# Mutating an antibody Fv against an RsaL-like HTH domain

The antibody covered a mostly helical surface of its target, an RsaL-like HTH domain-containing protein from Betaproteobacteria. Acidic and basic side chains shared that surface with a tryptophan, several aliphatic residues and short stretches of loop.

Target sequence: MARKKKLDFSGIADVRKKESINQSEFWTRYGVTQSGGSRYEAGRNIPKPLSILLWLHQSGKVADKDLADALK

Starting Fv: VH: QVQLVQSGAEVKKPGASVKVSCKGSGYDFDLYGMHWVRQAPGQRLEWIGEISPAFDETKYNQKFKGRVTLTVDISASTAYMELSSLRSEDTAVYYCARPAPFIGLNIWGQGTLVTVSS VL: DVVMTQSPLSLPVTPGEPASISCRSSQSLLGGLDYNFLNWYLQKPGQSPQLLIYGASKRYSGVPDRFSGSGSGTDFTLKISRVEAEDVGVYYCMQTLELPLTFGQGTKVEIK

Predicted starting complex, target first:
Amino acid sequence: MARKKKLDFSGIADVRKKESINQSEFWTRYGVTQSGGSRYEAGRNIPKPLSILLWLHQSGKVADKDLADALK
Amino acid sequence: QVQLVQSGAEVKKPGASVKVSCKGSGYDFDLYGMHWVRQAPGQRLEWIGEISPAFDETKYNQKFKGRVTLTVDISASTAYMELSSLRSEDTAVYYCARPAPFIGLNIWGQGTLVTVSS
Amino acid sequence: DVVMTQSPLSLPVTPGEPASISCRSSQSLLGGLDYNFLNWYLQKPGQSPQLLIYGASKRYSGVPDRFSGSGSGTDFTLKISRVEAEDVGVYYCMQTLELPLTFGQGTKVEIK
Repeated sequence: MARKKKLDFSGIADVRKKESINQSEFWTRYGVTQSGGSRYEAGRNIPKPLSILLWLHQSGKVADKDLADALK
Repeated sequence: QVQLVQSGAEVKKPGASVKVSCKGSGYDFDLYGMHWVRQAPGQRLEWIGEISPAFDETKYNQKFKGRVTLTVDISASTAYMELSSLRSEDTAVYYCARPAPFIGLNIWGQGTLVTVSS
Repeated sequence: DVVMTQSPLSLPVTPGEPASISCRSSQSLLGGLDYNFLNWYLQKPGQSPQLLIYGASKRYSGVPDRFSGSGSGTDFTLKISRVEAEDVGVYYCMQTLELPLTFGQGTKVEIK
């Protein structure tokens, strides 16, 4: 069944806030500085590659461990 | 408010199947995975499997592979767990649980008691 | 599978006193970013599990600060600084490192 793909970054910012994770902890897990993440949350366009990674990780296709290990 | 509401208790005979539903609300259903966990009386919690609605992708605990099927209906914001060829040792409370990134299973349904008796 | 072992399995406590629960894993839960893939849950009587601690030491939203987690690698501890009546129930550790997700046996905390 074809599924509607959601790449809306306002949804990602809401996920961080609902789970009470601070900006630095959240964004550095994706290789993004706290200041970079703050600007994305304030409306700066998120590059397509980063939006794809956010979605793959949020949706569970990329596990927490895979992402954490890739940054090492 | 994020909430998972499960279908009611079931009583089944050995050899039958059961299908438990889990309706999510207060969040974007296809943005999150859904896990299933069970707890037999006096036993530890046991992970059954997970489904990613966005990819229609499932992963199963090998213990249950072949007897369990996880599905979703995105339009109804509902996940389903079907367990077939029921045995008395499948008597348990079955939970759905939604993960969050780097946090894990943080939102749980109320549980569904499935009783298998002759 | 990663085996999780809790001790004690039963923990009667006096209200107002501290409690400590141990959890050991059969392999290290330490991953990248120095993150420990270990969560603690409380299952109150008649209720579903609720998350207390994630990442071995991070308190989940809304969890009172009398709950704290510590440890790394294979040895982890949950502490309750002053047990209250509402803290009774069964406490579980769960590893989130790899599938299948696996739980400890549980530690039943009750007021004596």

All structures and shifts in binding came from computation, not from experiment. HC and LC mark the antibody's heavy and light chains, and numbering runs sequentially along each chain instead of following an antibody scheme. Each round made one mutation in the parent, meaning the best design up to that point.

## Round 1: HC D to N at position 28

Changing D to N at HC position 28 was predicted to be neutral. Neither side chain held a lasting contact with the target, so this CDR-H1 charge apparently mattered little. The parent kept D.

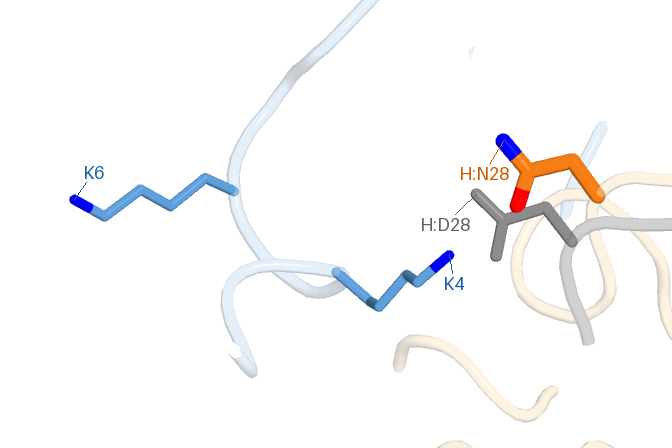
HC D28 (old side chain, gray) and N28 (new, orange), with target K4 and K6 (blue). These views use one predicted model apiece and draw its polar contacts as dashes; the text counts only contacts that most of the models share.

## Round 2: HC D to I at position 30

With D to I at HC position 30, the Fv was predicted to bind more tightly, and it became the parent. The CDR-H1 aspartate had no stable partner, whereas isoleucine grazed target K5 and W55, and HC P101 gained contact with target V15. A nonpolar side chain may have suited the tryptophan's surroundings better.

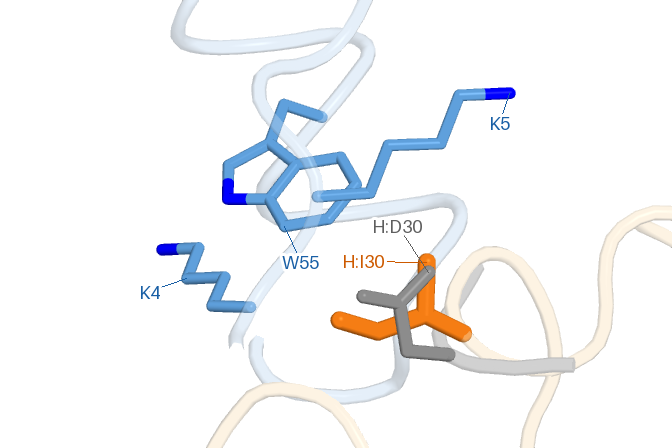
HC D to I at position 30, with target K4, K5 and W55.

## Round 3: HC Y to A at position 32

Y to A at HC position 32 left predicted binding about the same and was not kept. The CDR-H1 tyrosine had rested against target V15, while alanine only just reached target Q58. The ring seemed dispensable in this parent.

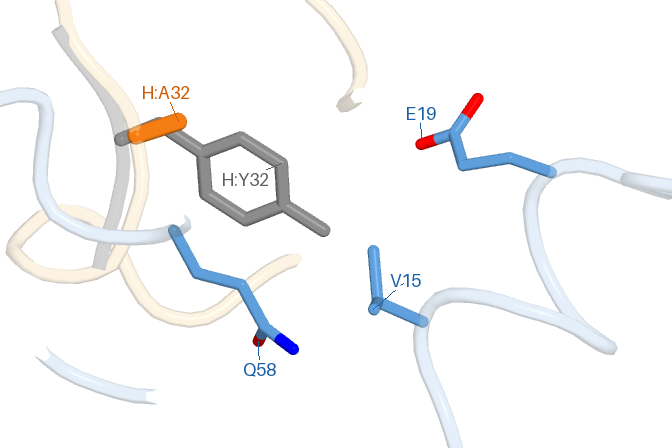
HC Y to A at position 32, with target V15, E19 and Q58.

## Round 4: LC Y to E at position 54

Y to E at LC position 54 was predicted to destabilize the complex severely, so Y stayed. This framework tyrosine had no persistent target contact, and the variant could not be placed reliably, so contacts offered no explanation. A charge here might have disturbed the support beneath the binding loops.

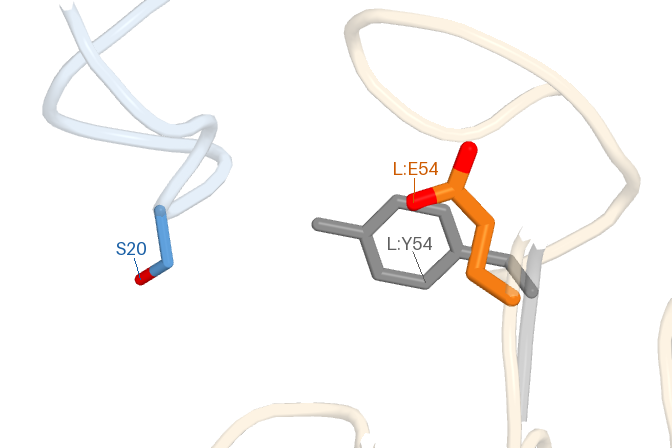
LC Y to E at position 54, overlaid on the parent's pose, with target S20.

## Round 5: LC Y to V at position 60

No real change in binding was expected from Y to V at LC position 60, and the parent stood. The CDR-L2 tyrosine had merely brushed target E19, so little was lost when valine fell short of the target.

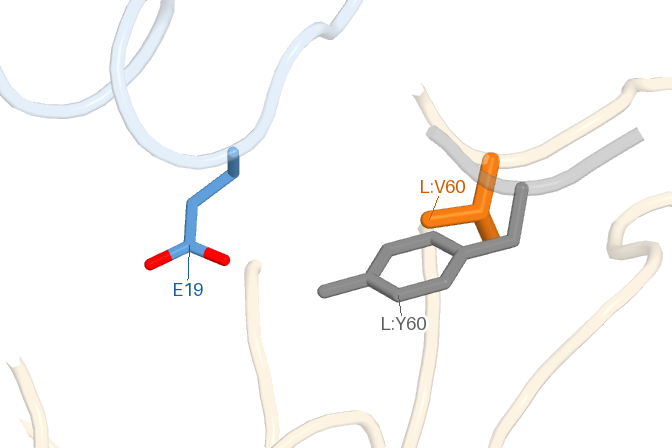
LC Y to V at position 60, with target E19.

## Round 6: LC F to N at position 37

The variant with F to N at LC position 37 was expected to be a far weaker binder and was dropped. The CDR-L1 phenylalanine had lain against target D64 and K65. A small amide probably could not cover their carbon atoms as a broad ring did, though the variant's pose was too uncertain to tell.

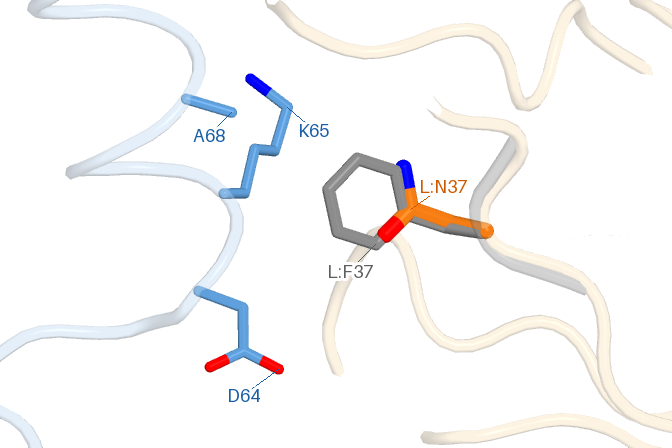
LC F to N at position 37, overlaid on the parent's pose, with target D64, K65 and A68.

## Round 7: HC R to S at position 98

R to S at HC position 98 was predicted to be deleterious, and R was retained. This CDR-H3 position traded a salt bridge with target E19 for a hydrogen bond to target K18. HC N106 also lost its hydrogen bond to that glutamate, and new contacts from HC Y27 and Y32 to target K18 apparently did not compensate.

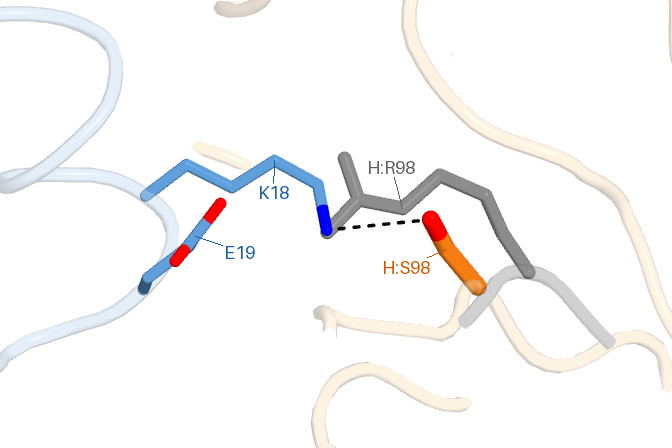
HC R to S at position 98, with target K18 and E19.

## Round 8: HC D to I at position 28

D to I at HC position 28 was predicted to be neutral and was set aside. In this parent the aspartate formed a salt bridge with target K5, while isoleucine found no partner. The bridge from HC R98 to target E19 also vanished as HC Y32 met that glutamate, suggesting that round 7 reflected more than one lost bridge.

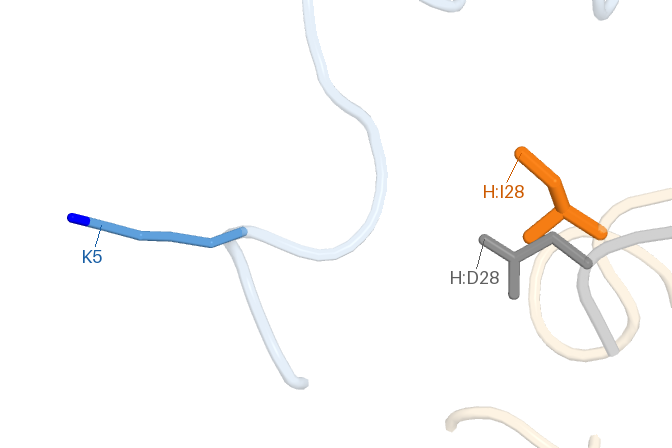
HC D to I at position 28, with target K5.

## Round 9: HC L to N at position 31

After L to N at HC position 31, the Fv was expected to bind much as before, so L stayed. Leucine's contact with target W55 gave way to glancing ones with target W55, Q58 and S59. HC F55 settled against the tryptophan, perhaps making up the difference.

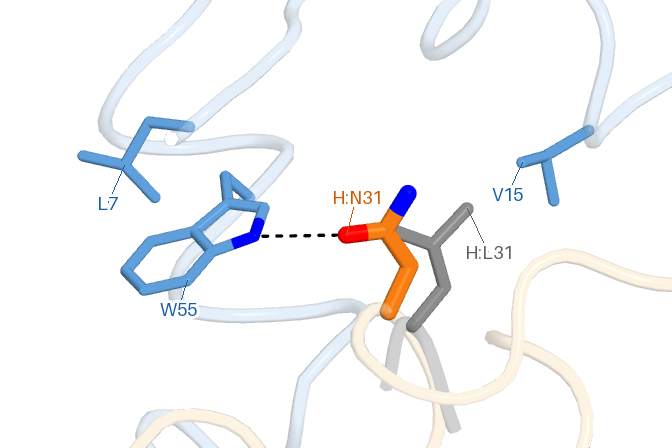
HC L to N at position 31, with target L7, V15 and W55.

## Round 10: LC S to T at position 61

S to T at LC position 61 was predicted neither to stabilize nor to destabilize the complex, and was not adopted. At the rim in CDR-L2, serine skimmed target S20, and the similar threonine skimmed target E19 as well.

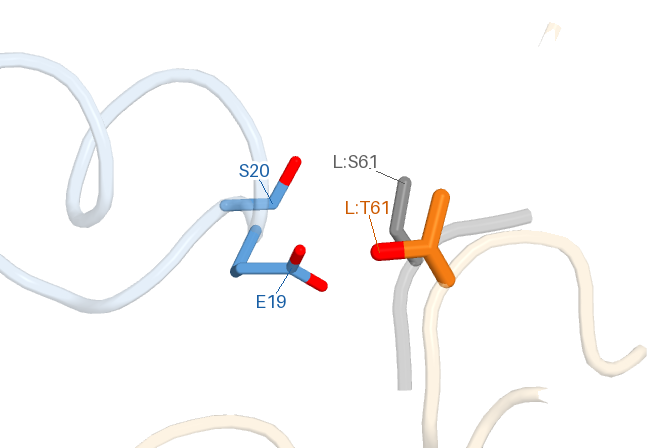
LC S to T at position 61, with target E19 and S20.

## Round 11: HC P to Y at position 99

P to Y at HC position 99 was predicted to stabilize the complex and was carried forward. Proline had not engaged the target, but tyrosine leaned on target D64 and hydrogen-bonded to it. A long side chain offering a donor to a carboxylate plausibly explained the gain, although neighbouring CDR-H3 contacts shifted too.

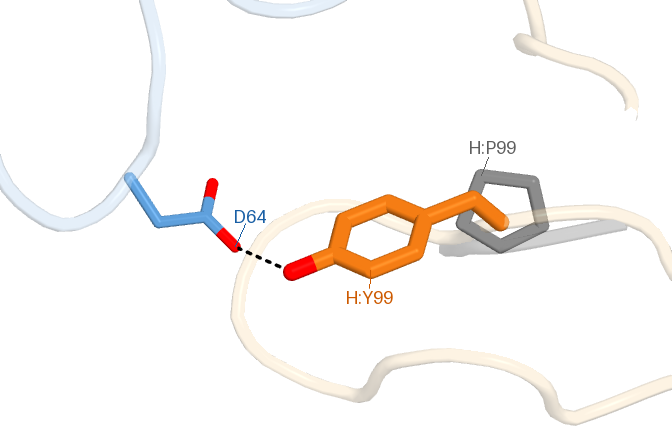
HC P to Y at position 99, with target D64.

## Round 12: HC Y to L at position 32

With Y to L at HC position 32, the Fv was predicted to bind more weakly, and Y remained. By now the tyrosine donated a hydrogen bond to target E19. Leucine could not, and only grazed target Q58, while HC L31 lost its backbone hydrogen bond to that glutamine. Alanine had been tolerated earlier, so the cost may have depended on the newer parent or on leucine's shape.

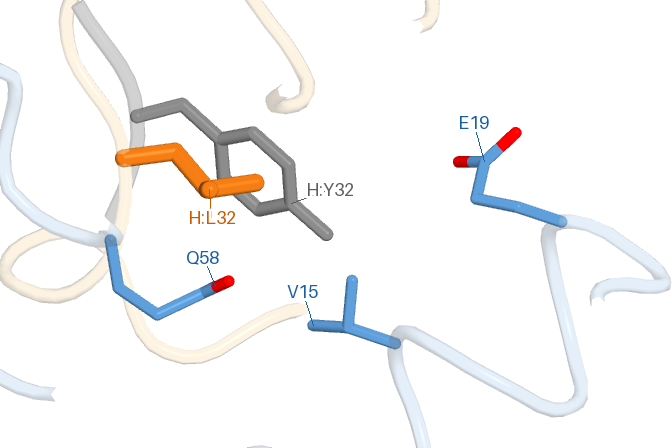
HC Y to L at position 32, with target V15, E19 and Q58.

## Round 13: HC F to H at position 102

F to H at HC position 102 was predicted to be deleterious and was discarded. The CDR-H3 phenylalanine had nestled among target R29, H57, D64 and A68. Histidine kept the backbone hydrogen bond to target D64 but shifted toward target I21 and F26, hydrogen-bonding to target R29 and Y30. HC Y99 and P101 lost some packing, and the new bonds may not have repaid the cost of burying a polar ring.

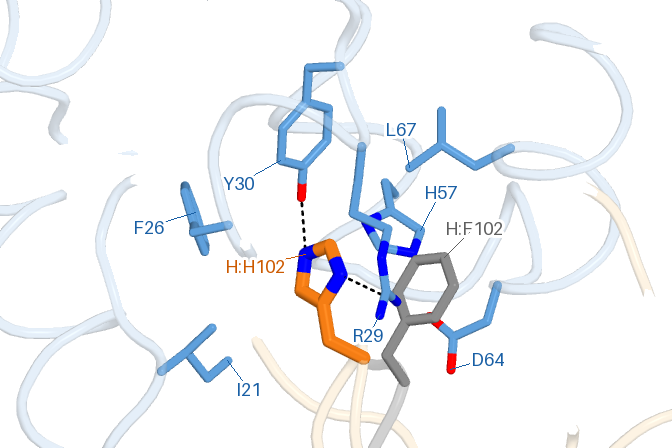
HC F to H at position 102, with target I21, F26, R29, Y30, H57, D64 and L67.

## Round 14: LC G to K at position 32

A weaker binder was expected from G to K at LC position 32, so the parent was unchanged. Lysine lay against target A68, D69 and K72, but the CDR-L1 glycine's backbone hydrogen bond to target D69 was gone. That bond may have required a conformation that glycine adopts most easily.

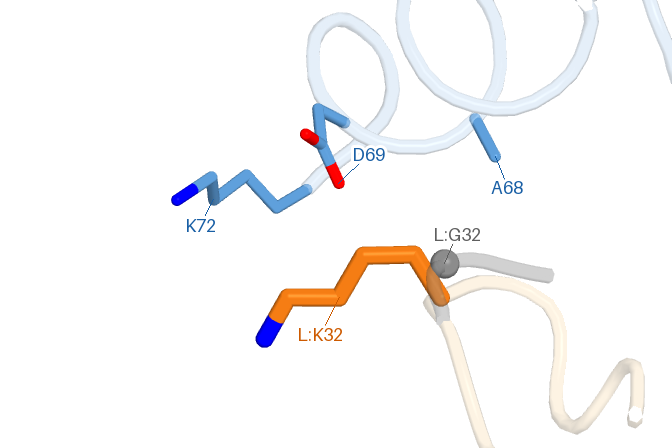
LC G to K at position 32, with target A68, D69 and K72.

## Round 15: HC G to K at position 33

G to K at HC position 33 was predicted to be beneficial and joined the parent. The CDR-H1 glycine had scarcely reached target S59, whereas lysine rested on target G60. HC I30 also gained contact with target R3, though HC F55 lost target L56 and S59. No salt bridge appeared, so reach may have mattered more than charge.

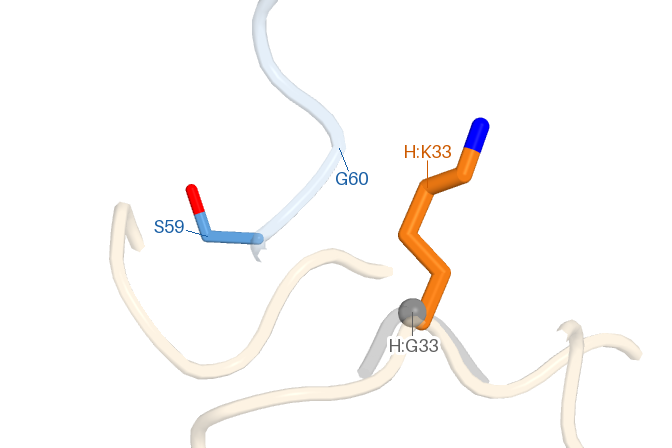
HC G to K at position 33, with target S59 and G60.

## Round 16: LC G to E at position 32

G to E at LC position 32 was predicted to destabilize the complex and was not kept. Like lysine, glutamate met target A68, D69 and K72 and gave up the backbone hydrogen bond. Repulsion from target D69 may have contributed, but setbacks with both charges pointed to the loss of glycine itself.

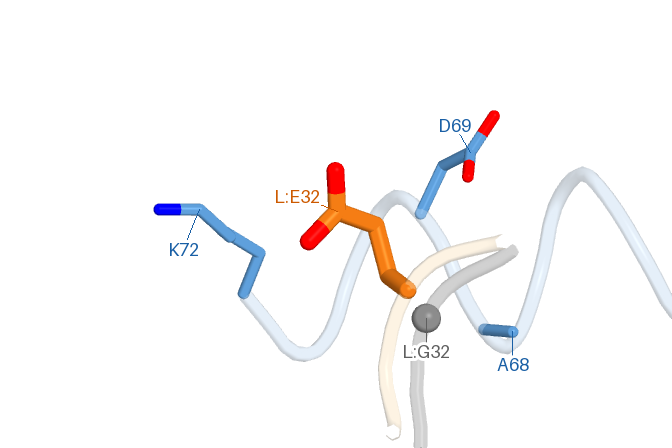
LC G to E at position 32, with target A68, D69 and K72.

## Round 17: LC S to N at position 61

S to N at LC position 61 was predicted to be neutral, and S stayed. Asparagine made fuller contact with target S20 than serine had, while HC I103 lost contact with target E19. This edge seemed indifferent among small polar residues.

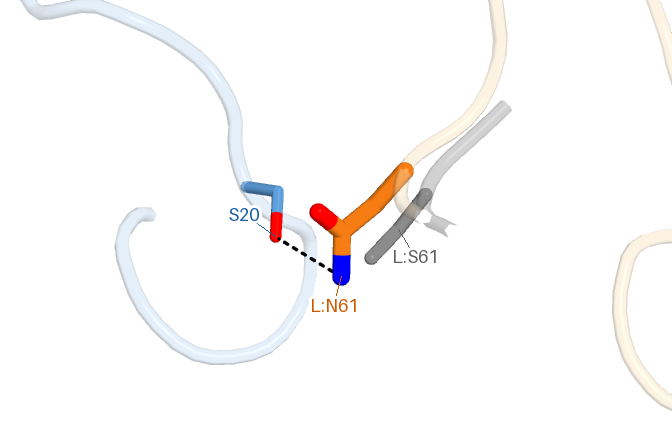
LC S to N at position 61, with target S20.

## Round 18: HC I to L at position 30

I to L at HC position 30 made no appreciable difference to predicted binding, so I was retained. The contact moved from target R3 to target K5, and HC D56 picked up the arginine. Either aliphatic shape appeared to serve.

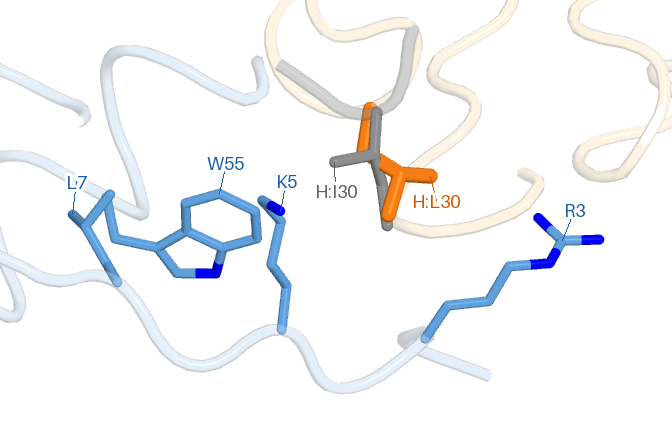
HC I to L at position 30, with target R3, K5, L7 and W55.

## The resulting Fv

The best design carried three HC mutations: D to I at position 30, G to K at position 33 and P to Y at position 99. It was predicted to bind far more tightly than the start, with moderate confidence in the modelled interface.

Final Fv: VH: QVQLVQSGAEVKKPGASVKVSCKGSGYDFILYKMHWVRQAPGQRLEWIGEISPAFDETKYNQKFKGRVTLTVDISASTAYMELSSLRSEDTAVYYCARYAPFIGLNIWGQGTLVTVSS VL: DVVMTQSPLSLPVTPGEPASISCRSSQSLLGGLDYNFLNWYLQKPGQSPQLLIYGASKRYSGVPDRFSGSGSGTDFTLKISRVEAEDVGVYYCMQTLELPLTFGQGTKVEIK

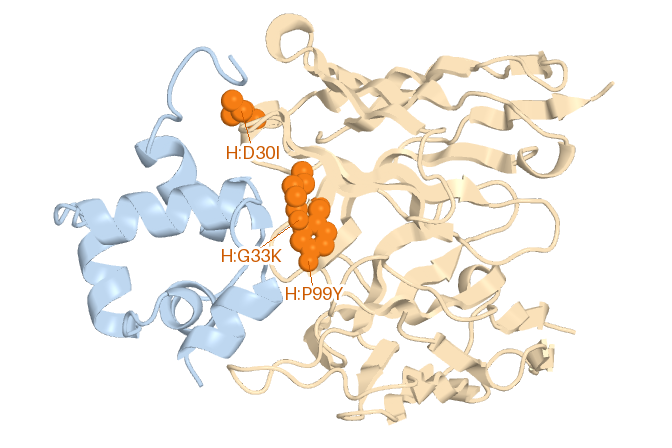
The whole final complex, with the target pale blue, the Fv pale orange and side chains that differ from the start as orange spheres.

## What this target wants from a binder

The predictions favored hydrogen-bond donors facing the target's acidic residues: HC Y32, R98 and N106 around target E19, and HC Y99 at target D64. They also favored nonpolar rings at HC 102, beside target R29 and H57, and at LC 37, over target D64 and K65. In CDR-H1, they preferred an aliphatic residue at HC 30 and lysine over glycine at HC 33. HC E57 paired with target K61 and LC L33 lay against target A68 and L71, but neither was varied.

HC 28, HC 31, LC 60 and LC 61 tolerated the mutations tried. The changes to avoid were polar replacements for those two phenylalanines, serine at HC 98, leucine at HC 32, a long charged side chain in place of LC G32, and an acid in place of framework LC Y54. Extra contacts did not improve predicted binding when they came at the price of LC G32's backbone hydrogen bond or HC F102's nonpolar ring.